Designing a minibinder against a Burkholderiaceae DNA helicase

An isoleucine sits near the start of a helix on this target, a hydrophobic side chain with one arginine beside it and another in the preceding loop. The target is a DNA helicase from Burkholderiaceae, possibly a single domain of it, and the binder is a 64-residue miniprotein with two helices. All structures and binding outcomes here come from computation, and none from measurement.

Target sequence: MSQLPEYEVVCLDKGNPDLFYESRSMSTLAGQLAQVIQTEGPVSQAVVFKRVTRAWGLSRVGIRIEAHLSALVPRNFARTNDVGTTFYWPEHANPSTWEGVRVPGIDTEARRSIDEIALEELGNAAVYILAQHGGTSRDGLAKAVCRLLGVTRTTAEAGARISQALTHGRVPSVAVVVDGSVHLRK

Starting binder sequence: SSSSNLSEEERRKIEQELAHDASLLYYLIYKLVFGPKNEAEREEIIQAIVEIIAEMAAKIERLA

Modelled complex:
């Protein structure tokens, strides 16, 4: 198994907050939204909008900023929805077949909470761990996924989200859950 | 009503801004109808709608 890449946070050029809503800034904002998605995707909408908003010297993503930026996200990025949370995917990434797993780097902004990681990536992390260690209990797998991805505590909510990932996307075709144990198929 | 002194370029920019404002309004109205999380969010959405409508009205007056 090759070494896993680190999750990298994009570096955006700064914008003038007084110009944020002006028509002359729209192409710049769309480009910055694309930069975040291409660098950090699969990535939640909240993270994408936070990155751009902060680059323009604004501290909070309120409803007006959310509406403004959502209208500017380029349409060529695939979108998935996970319990009301939109995730954006880099151009040419197919959520149903994407196999990536990204581990934390040293940047504190690069540490992700369990809700900021797409179900597909959580599932891919589970599959990676099963390939390394063989079959494991459901609870053991959840703890190992959290440790691999830098999620500080394995809360009940984190465990539930990881269990959801095991039934999502490509994971059922490569792994099976039997009586609380999870195994790679064959 | 205001006589238009707008260049063709200025008119197109205002029309583009109005199209964008309509997209924002659609997003906000949808969110208002189908899901504010609480009364504070509902009021925030309403205020944003009111502000965008006022801005659109001013732009429409410039096109007249």
């Amino acid at each position: 198994m090759s070494q896993l890449p680190e999750y990298e946070v994009v570096c955006l050029d700064k914008g003038n907050p007084d110009l944020f809503y002006e028509s002359r800034s729209m192409s710049t904002l769309a480009g910055q939204l694309a930069q975040v998605i291409q660098t950090e995707g699969p990535v939640s909408q909240a993270v994408v909008f936070k990155r751009v908003t902060r680059a323009w010297g604004l501290s909070r993503v309120g409803i007006r900023i959310e509406a403004h930026l959502s209208a500017l996200v380029p349409r060529n990025f695939a979108r998935t929805n996970d319990v009301g949370t939109t995730f954006y995917w880099p151009e040419h990434a197919n959520p149903s077949t994407w196999e990536g797993v990204r581990v934390p780097g040293i940047d504190t902004e690069a540490r992700r909470s369990i809700d900021e990681i797409a179900l597909e990536e959580l599932g891919n992390a589970a599959v990676y761990i099963l390939a390394q260690h063989g079959g494991t209990s459901r609870d053991g797998l959840a703890k190992a996924v959290c440790r691999l991805l830098g999620v500080t505590r394995t809360t009940a909510e984190a465990g539930a989200r990881i269990s959801q990932a095991l039934t999502h996307g490509r994971v059922p075709s490569v792994a099976v859950v039997v009586d609380g144990s999870v195994h790679l198929r064959k | 009503s205001s006589s238009s002194n707008l260049s063709e370029e200025e008119r197109r920019k205002i029309e583009q801004e109005l199209a964008h404002d309509a997209s924002l309004l659609y997003y906000l109205i949808y969110k208002l109808v189908f899901g504010p999380k609480n009364e504070a969010e509902r009021e925030e959405i309403i205020q944003a709608i009111v502000e965008i409508i006022a801005e659109m009205a001013a732009k429409i007056e410039r096109l007249a």

The starting design has no reliably modelled position on the target. Each variant is built from, and compared with, the best design so far, called the current lead.

The first variant changes leucine 24 to valine in the binder's first helix, and the result is a large predicted gain. The binder now settles into place, with Val24 against the target's Ala67. A shorter side chain may let the two helices approach closely over this small alanine, although there is no dependable starting pose for comparison. The variant becomes the current lead.

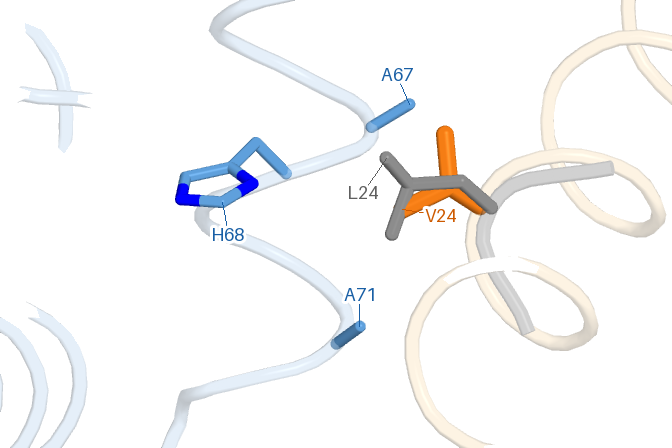
Leucine 24 to valine, with the old side chain in gray, the new one in orange, and target residues Ala67, His68 and Ala71 in blue. Throughout, dashed lines are the polar contacts of just the one model drawn; only those that persist from model to model count as bonds in the text.

Changing serine 23 to lysine and glutamate 41 to tyrosine brings a predicted gain. Ser23 only grazes the target's Ala71, whereas Lys23 rests on it, despite the like charge of target Arg75 nearby. On the binder's second helix, Glu41 has no lasting contact, while Tyr41 lies against target Ile63. Added nonpolar contact plausibly outweighs the loss of a salt bridge between binder Lys31 and target Glu66, though neither substitution can be credited alone. Both are carried forward.

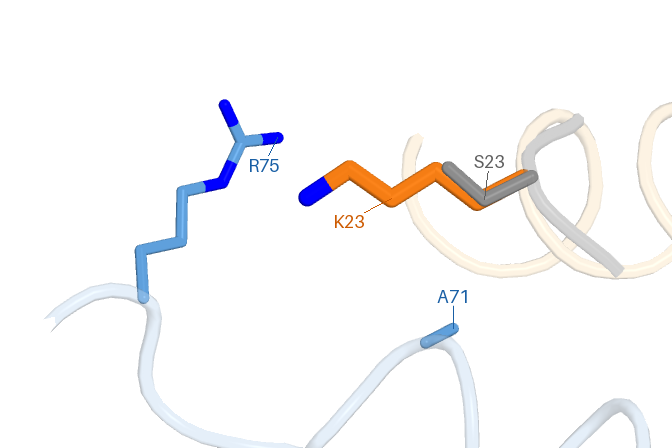
Serine 23 to lysine, with target Ala71 and Arg75.

With valine 33 to isoleucine, the prediction is essentially unchanged. Neither side chain at this first-helix position engages the target, so the extra carbon presumably has nothing to add. The current lead stays.

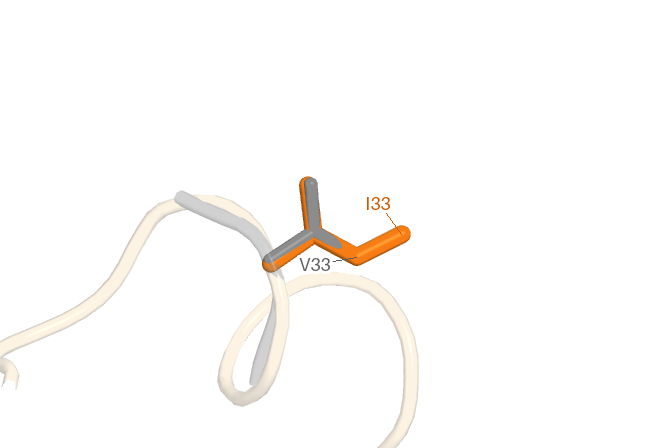
Valine 33 to isoleucine, with no target residue near enough to draw.

Alanine 48 to glutamine and glutamate 55 to tryptophan, both in the second helix, produce a large predicted loss. Gln48 touches target Arg64 as the alanine does, while Trp55 trades a salt bridge with that arginine for packing. Target Ile63 also loses its contact with binder Tyr41 and its backbone hydrogen bond with binder Glu44. The bulkier pair may push this helix out of position, and neither is kept.

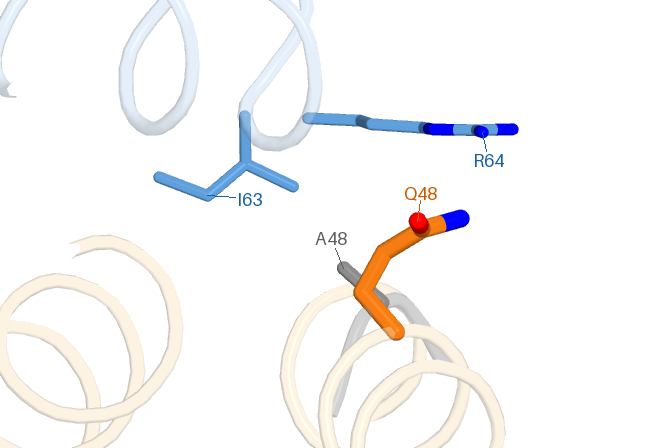
Alanine 48 to glutamine, with target Ile63 and Arg64.

The next variant combines glutamine 16 to phenylalanine, leucine 28 to methionine and phenylalanine 34 to glutamate, all in the first helix, for a predicted gain. Gln16 has no stable partner, but Phe16 meets target Met26, and aromatic rings generally pair well with methionine. Leu28 lies on target Ile63 and Ala67, while the more flexible Met28 lies on Arg64 and Ala67. Position 34 stays out of the interface. Binder Tyr27 and Lys31 now cover target Ile63 in place of Tyr41, and binder Glu51 loses its salt bridge to target Arg64. Broader packing along the first helix is a likely explanation, and all three substitutions enter the current lead together.

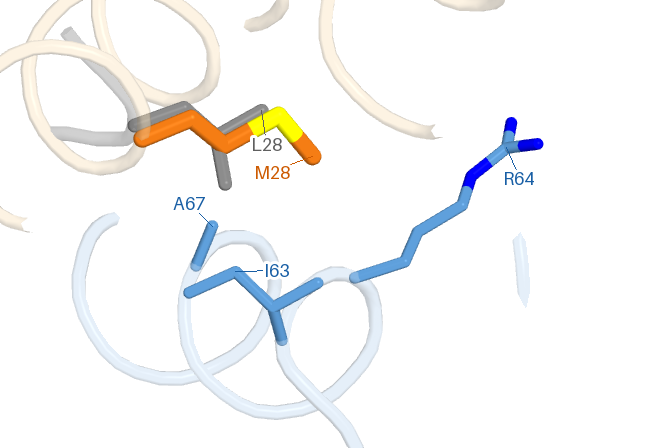
Leucine 28 to methionine, with target Ile63, Arg64 and Ala67.

Glutamate 15 to arginine and alanine 40 to aspartate, one in each helix, give neither a predicted gain nor a loss. Neither position holds a contact before or after, which probably explains why the altered charges matter so little. The pair is set aside.

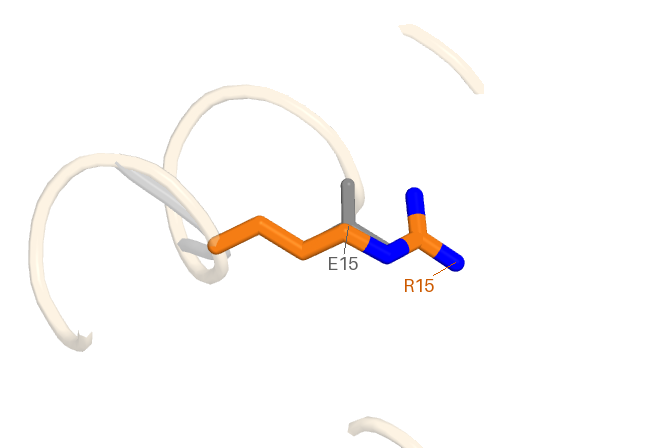
Glutamate 15 to arginine, with no target residue within drawing range.

Lysine 13 to leucine, glutamate 44 to asparagine and glutamate 55 to lysine together leave predicted binding about level. Position 13 brushes target Ser23 either way. Glu44 forms a salt bridge with target Arg60, and both touches Ile63 and hydrogen bonds to its backbone; Asn44 instead hydrogen bonds to target Arg64. Lys55 gives up the salt bridge to Arg64, and binder Glu17 stops packing against Ser23. In return, binder Glu51 pairs with Arg64, binder Ala48 leans on it, and binder Met28 reaches Ile63. The new contacts seem to compensate for the old, and the current lead is retained.

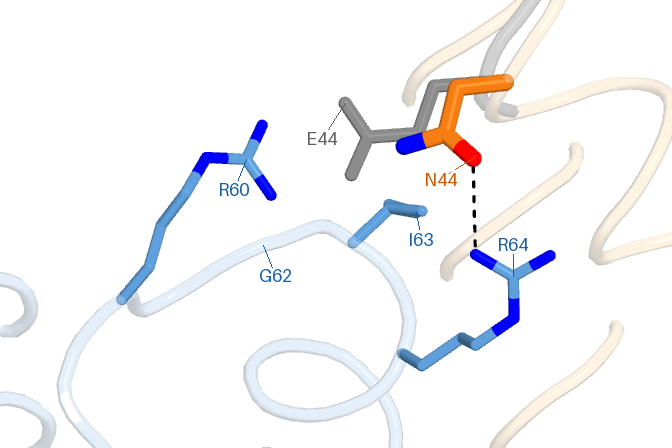
Glutamate 44 to asparagine, with target Arg60, Gly62, Ile63 and Arg64.

Changing tyrosine 27 to asparagine, lysine 31 to isoleucine and isoleucine 45 to methionine causes a large predicted loss. The binder can no longer be placed with confidence. All three original residues touch target Ile63, and Tyr27 also lies across target Glu66, Ala67 and Ser70 while hydrogen bonding to Gln45 and Glu66. A small asparagine is unlikely to cover that surface, but the other substitutions may share the blame. The variant is dropped.

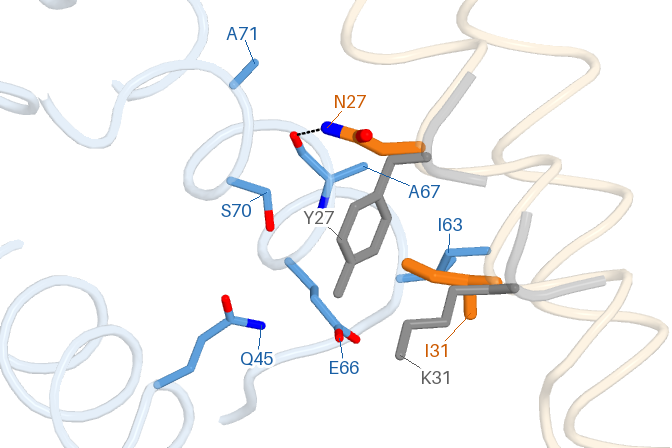
Tyrosine 27 to asparagine and lysine 31 to isoleucine, with target Gln45, Ile63, Glu66, Ala67, Ser70 and Ala71.

Lysine 31 to glutamate, glutamate 44 to aspartate and isoleucine 45 to glutamate add up to a large predicted loss. Positions 31 and 45 still touch target Ile63, but now bring carboxylates to a hydrophobic side chain near the acidic target Glu66, which is probably unfavorable. The shorter Asp44 loses the links to target Arg60 and Ile63. New packing by binder Met28, Tyr41 and Ile52, on target Ile63, Arg60 and Arg64 respectively, does not make up the difference, so the current lead stands.

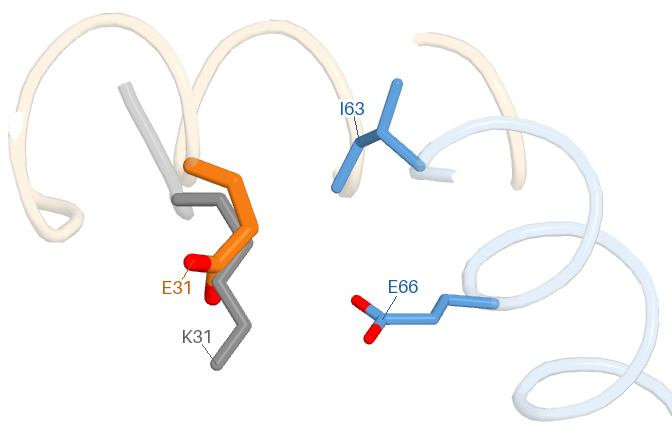
Lysine 31 to glutamate, with target Ile63 and Glu66.

For glutamate 8 to proline, tyrosine 30 to lysine and alanine 54 to glycine, the prediction hardly moves. Proline and glycine usually weaken helices, yet no cost is evident at these helical positions, none of which keeps contact with the target in either form. They are not adopted.

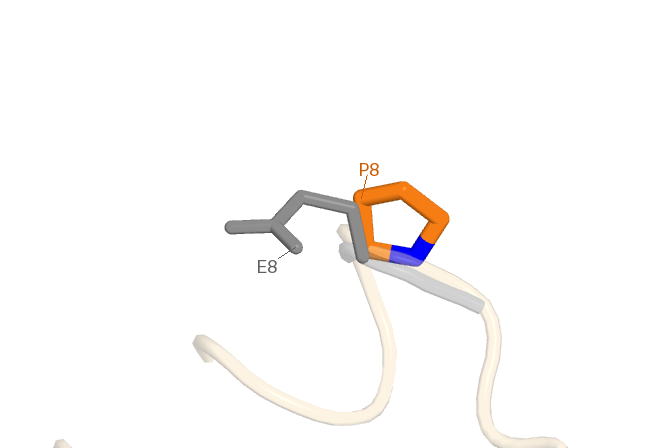
Glutamate 8 to proline, with no target residue close enough to show.

Lysine 13 to glutamine with methionine 28 to tryptophan yields a large predicted loss. Locally both look useful: Gln13 turns a glancing contact with target Ser23 into a hydrogen bond, and Trp28 keeps the packing on target Arg64 and Ala67 while adding a hydrogen bond to the Ile63 backbone. However, binder Tyr27 and Lys31 come off Ile63, though Tyr41 returns to it, and binder Glu17 no longer packs against Ser23. The rigid indole may displace its neighbors, a reminder to judge new hydrogen bonds against the whole interface. Neither substitution is kept.

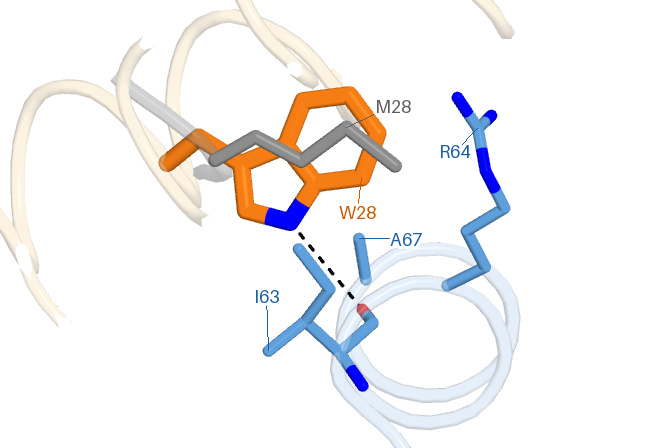
Methionine 28 to tryptophan, with target Ile63, Arg64 and Ala67.

Valine 33 to isoleucine, now joined by arginine 42 to alanine and glutamate 43 to arginine, makes no appreciable predicted difference. Positions 42 and 43 adjoin interface residues on the second helix but, like 33, engage the target neither before nor after. Consecutive helical residues point in different directions, so this is unsurprising. The current lead remains.

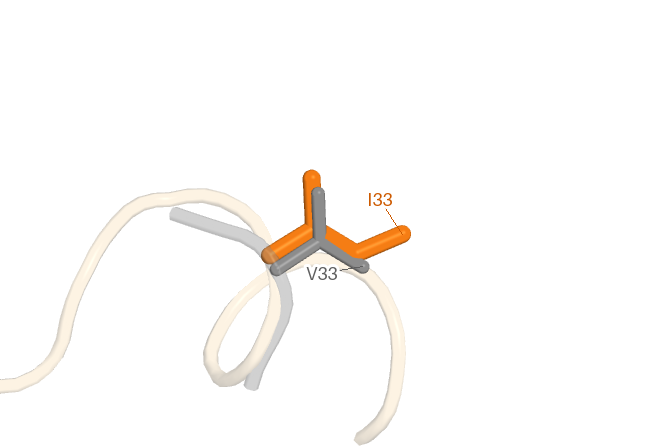
Valine 33 to isoleucine, with no target residue near enough to appear.

Serine 4 to glutamate, valine 33 to isoleucine and isoleucine 60 to leucine are likewise neutral in the prediction. They sit in the binder's opening loop, first helix and second helix respectively, and neither old nor new side chains have a steady target partner. None is carried forward.

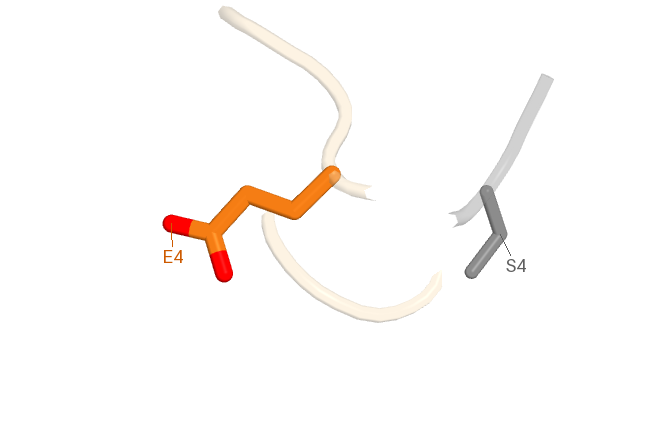
Serine 4 to glutamate, with the old binder overlaid on the new pose and no target residue close enough to draw.

Tyrosine 27 to valine and tyrosine 41 to tryptophan result in a predicted loss. Val27 still reaches target Ala67 and Ser70, but forfeits the packing on Ile63 and Glu66 and the hydrogen bonds to Gln45 and Glu66. Where Tyr41 only skims target Ile63 and Glu66, Trp41 settles on Gly62 and Ile63, perhaps offsetting part of the damage. The current lead keeps both tyrosines.

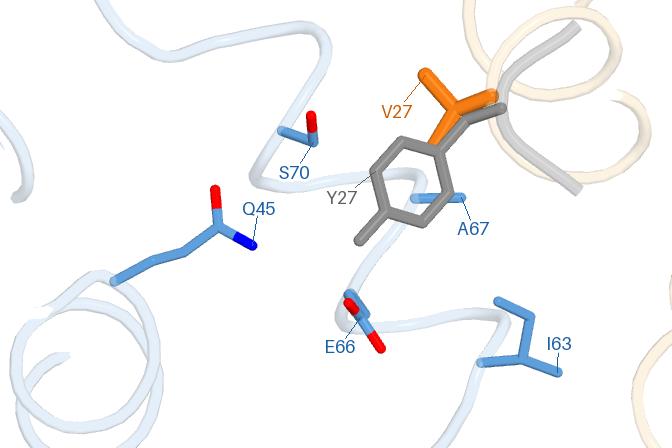
Tyrosine 27 to valine, with target Gln45, Ile63, Glu66, Ala67 and Ser70.

From histidine 20 to leucine and tyrosine 27 to phenylalanine comes a large predicted loss. Leu20 preserves the histidine's packing on target Met26, His68 and Leu72, but cannot hydrogen bond to His68. Phe27 preserves the tyrosine's packing, but lacks the hydroxyl that bonds to target Gln45 and Glu66. Binder Met28 also shifts from target Ala67 to Ile63, and binder Val24 picks up His68. Covering polar target groups without offering them partners is the likely cost, although the share of each substitution is unknown. The variant is rejected.

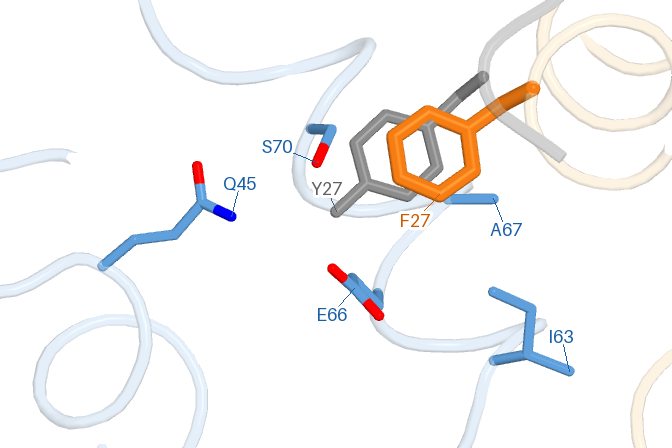
Tyrosine 27 to phenylalanine, with target Gln45, Ile63, Glu66, Ala67 and Ser70.

The best design overall is therefore the fifth variant, carrying Phe16, Lys23, Val24, Met28, Glu34 and Tyr41. It shows a large predicted gain over the start and has a confidently modelled interface.

Final binder sequence: SSSSNLSEEERRKIEFELAHDAKVLYYMIYKLVEGPKNEAYREEIIQAIVEIIAEMAAKIERLA

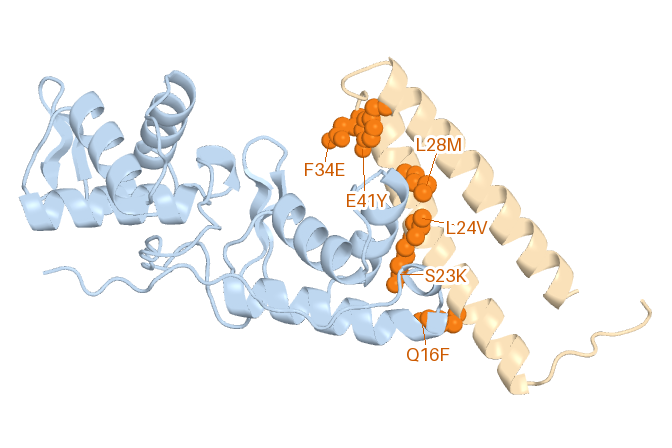
The whole final complex, with the target in pale blue, the binder in pale orange, and side chains that differ from the start as orange spheres.

The predictions favor a first helix that fits closely over the target's Ala67, with a compact valine at binder position 24, the only gain traced to a single substitution, and a flexible methionine at 28. They favor rings that both pack and hydrogen bond at 20 and 27: histidine toward target His68, and tyrosine toward target Gln45 and Glu66. Binder Phe16, Glu17 and Lys23 extend this face to target Met26, Ser23 and Ala71 respectively.

Target Ile63 is best covered by the nonpolar parts of binder Tyr27, Lys31 and Ile45. Binder Glu44 and Glu55 pair with target Arg60 and Arg64, though other polar arrangements appear able to stand in. Judging from variants with several substitutions, the things to avoid are added bulk at 28 or at 48 and 55, acidic side chains at 31 and 45, and replacements that remove the hydrogen bonds at 20 and 27. Substitutions confined to positions outside the interface leave predicted binding much the same.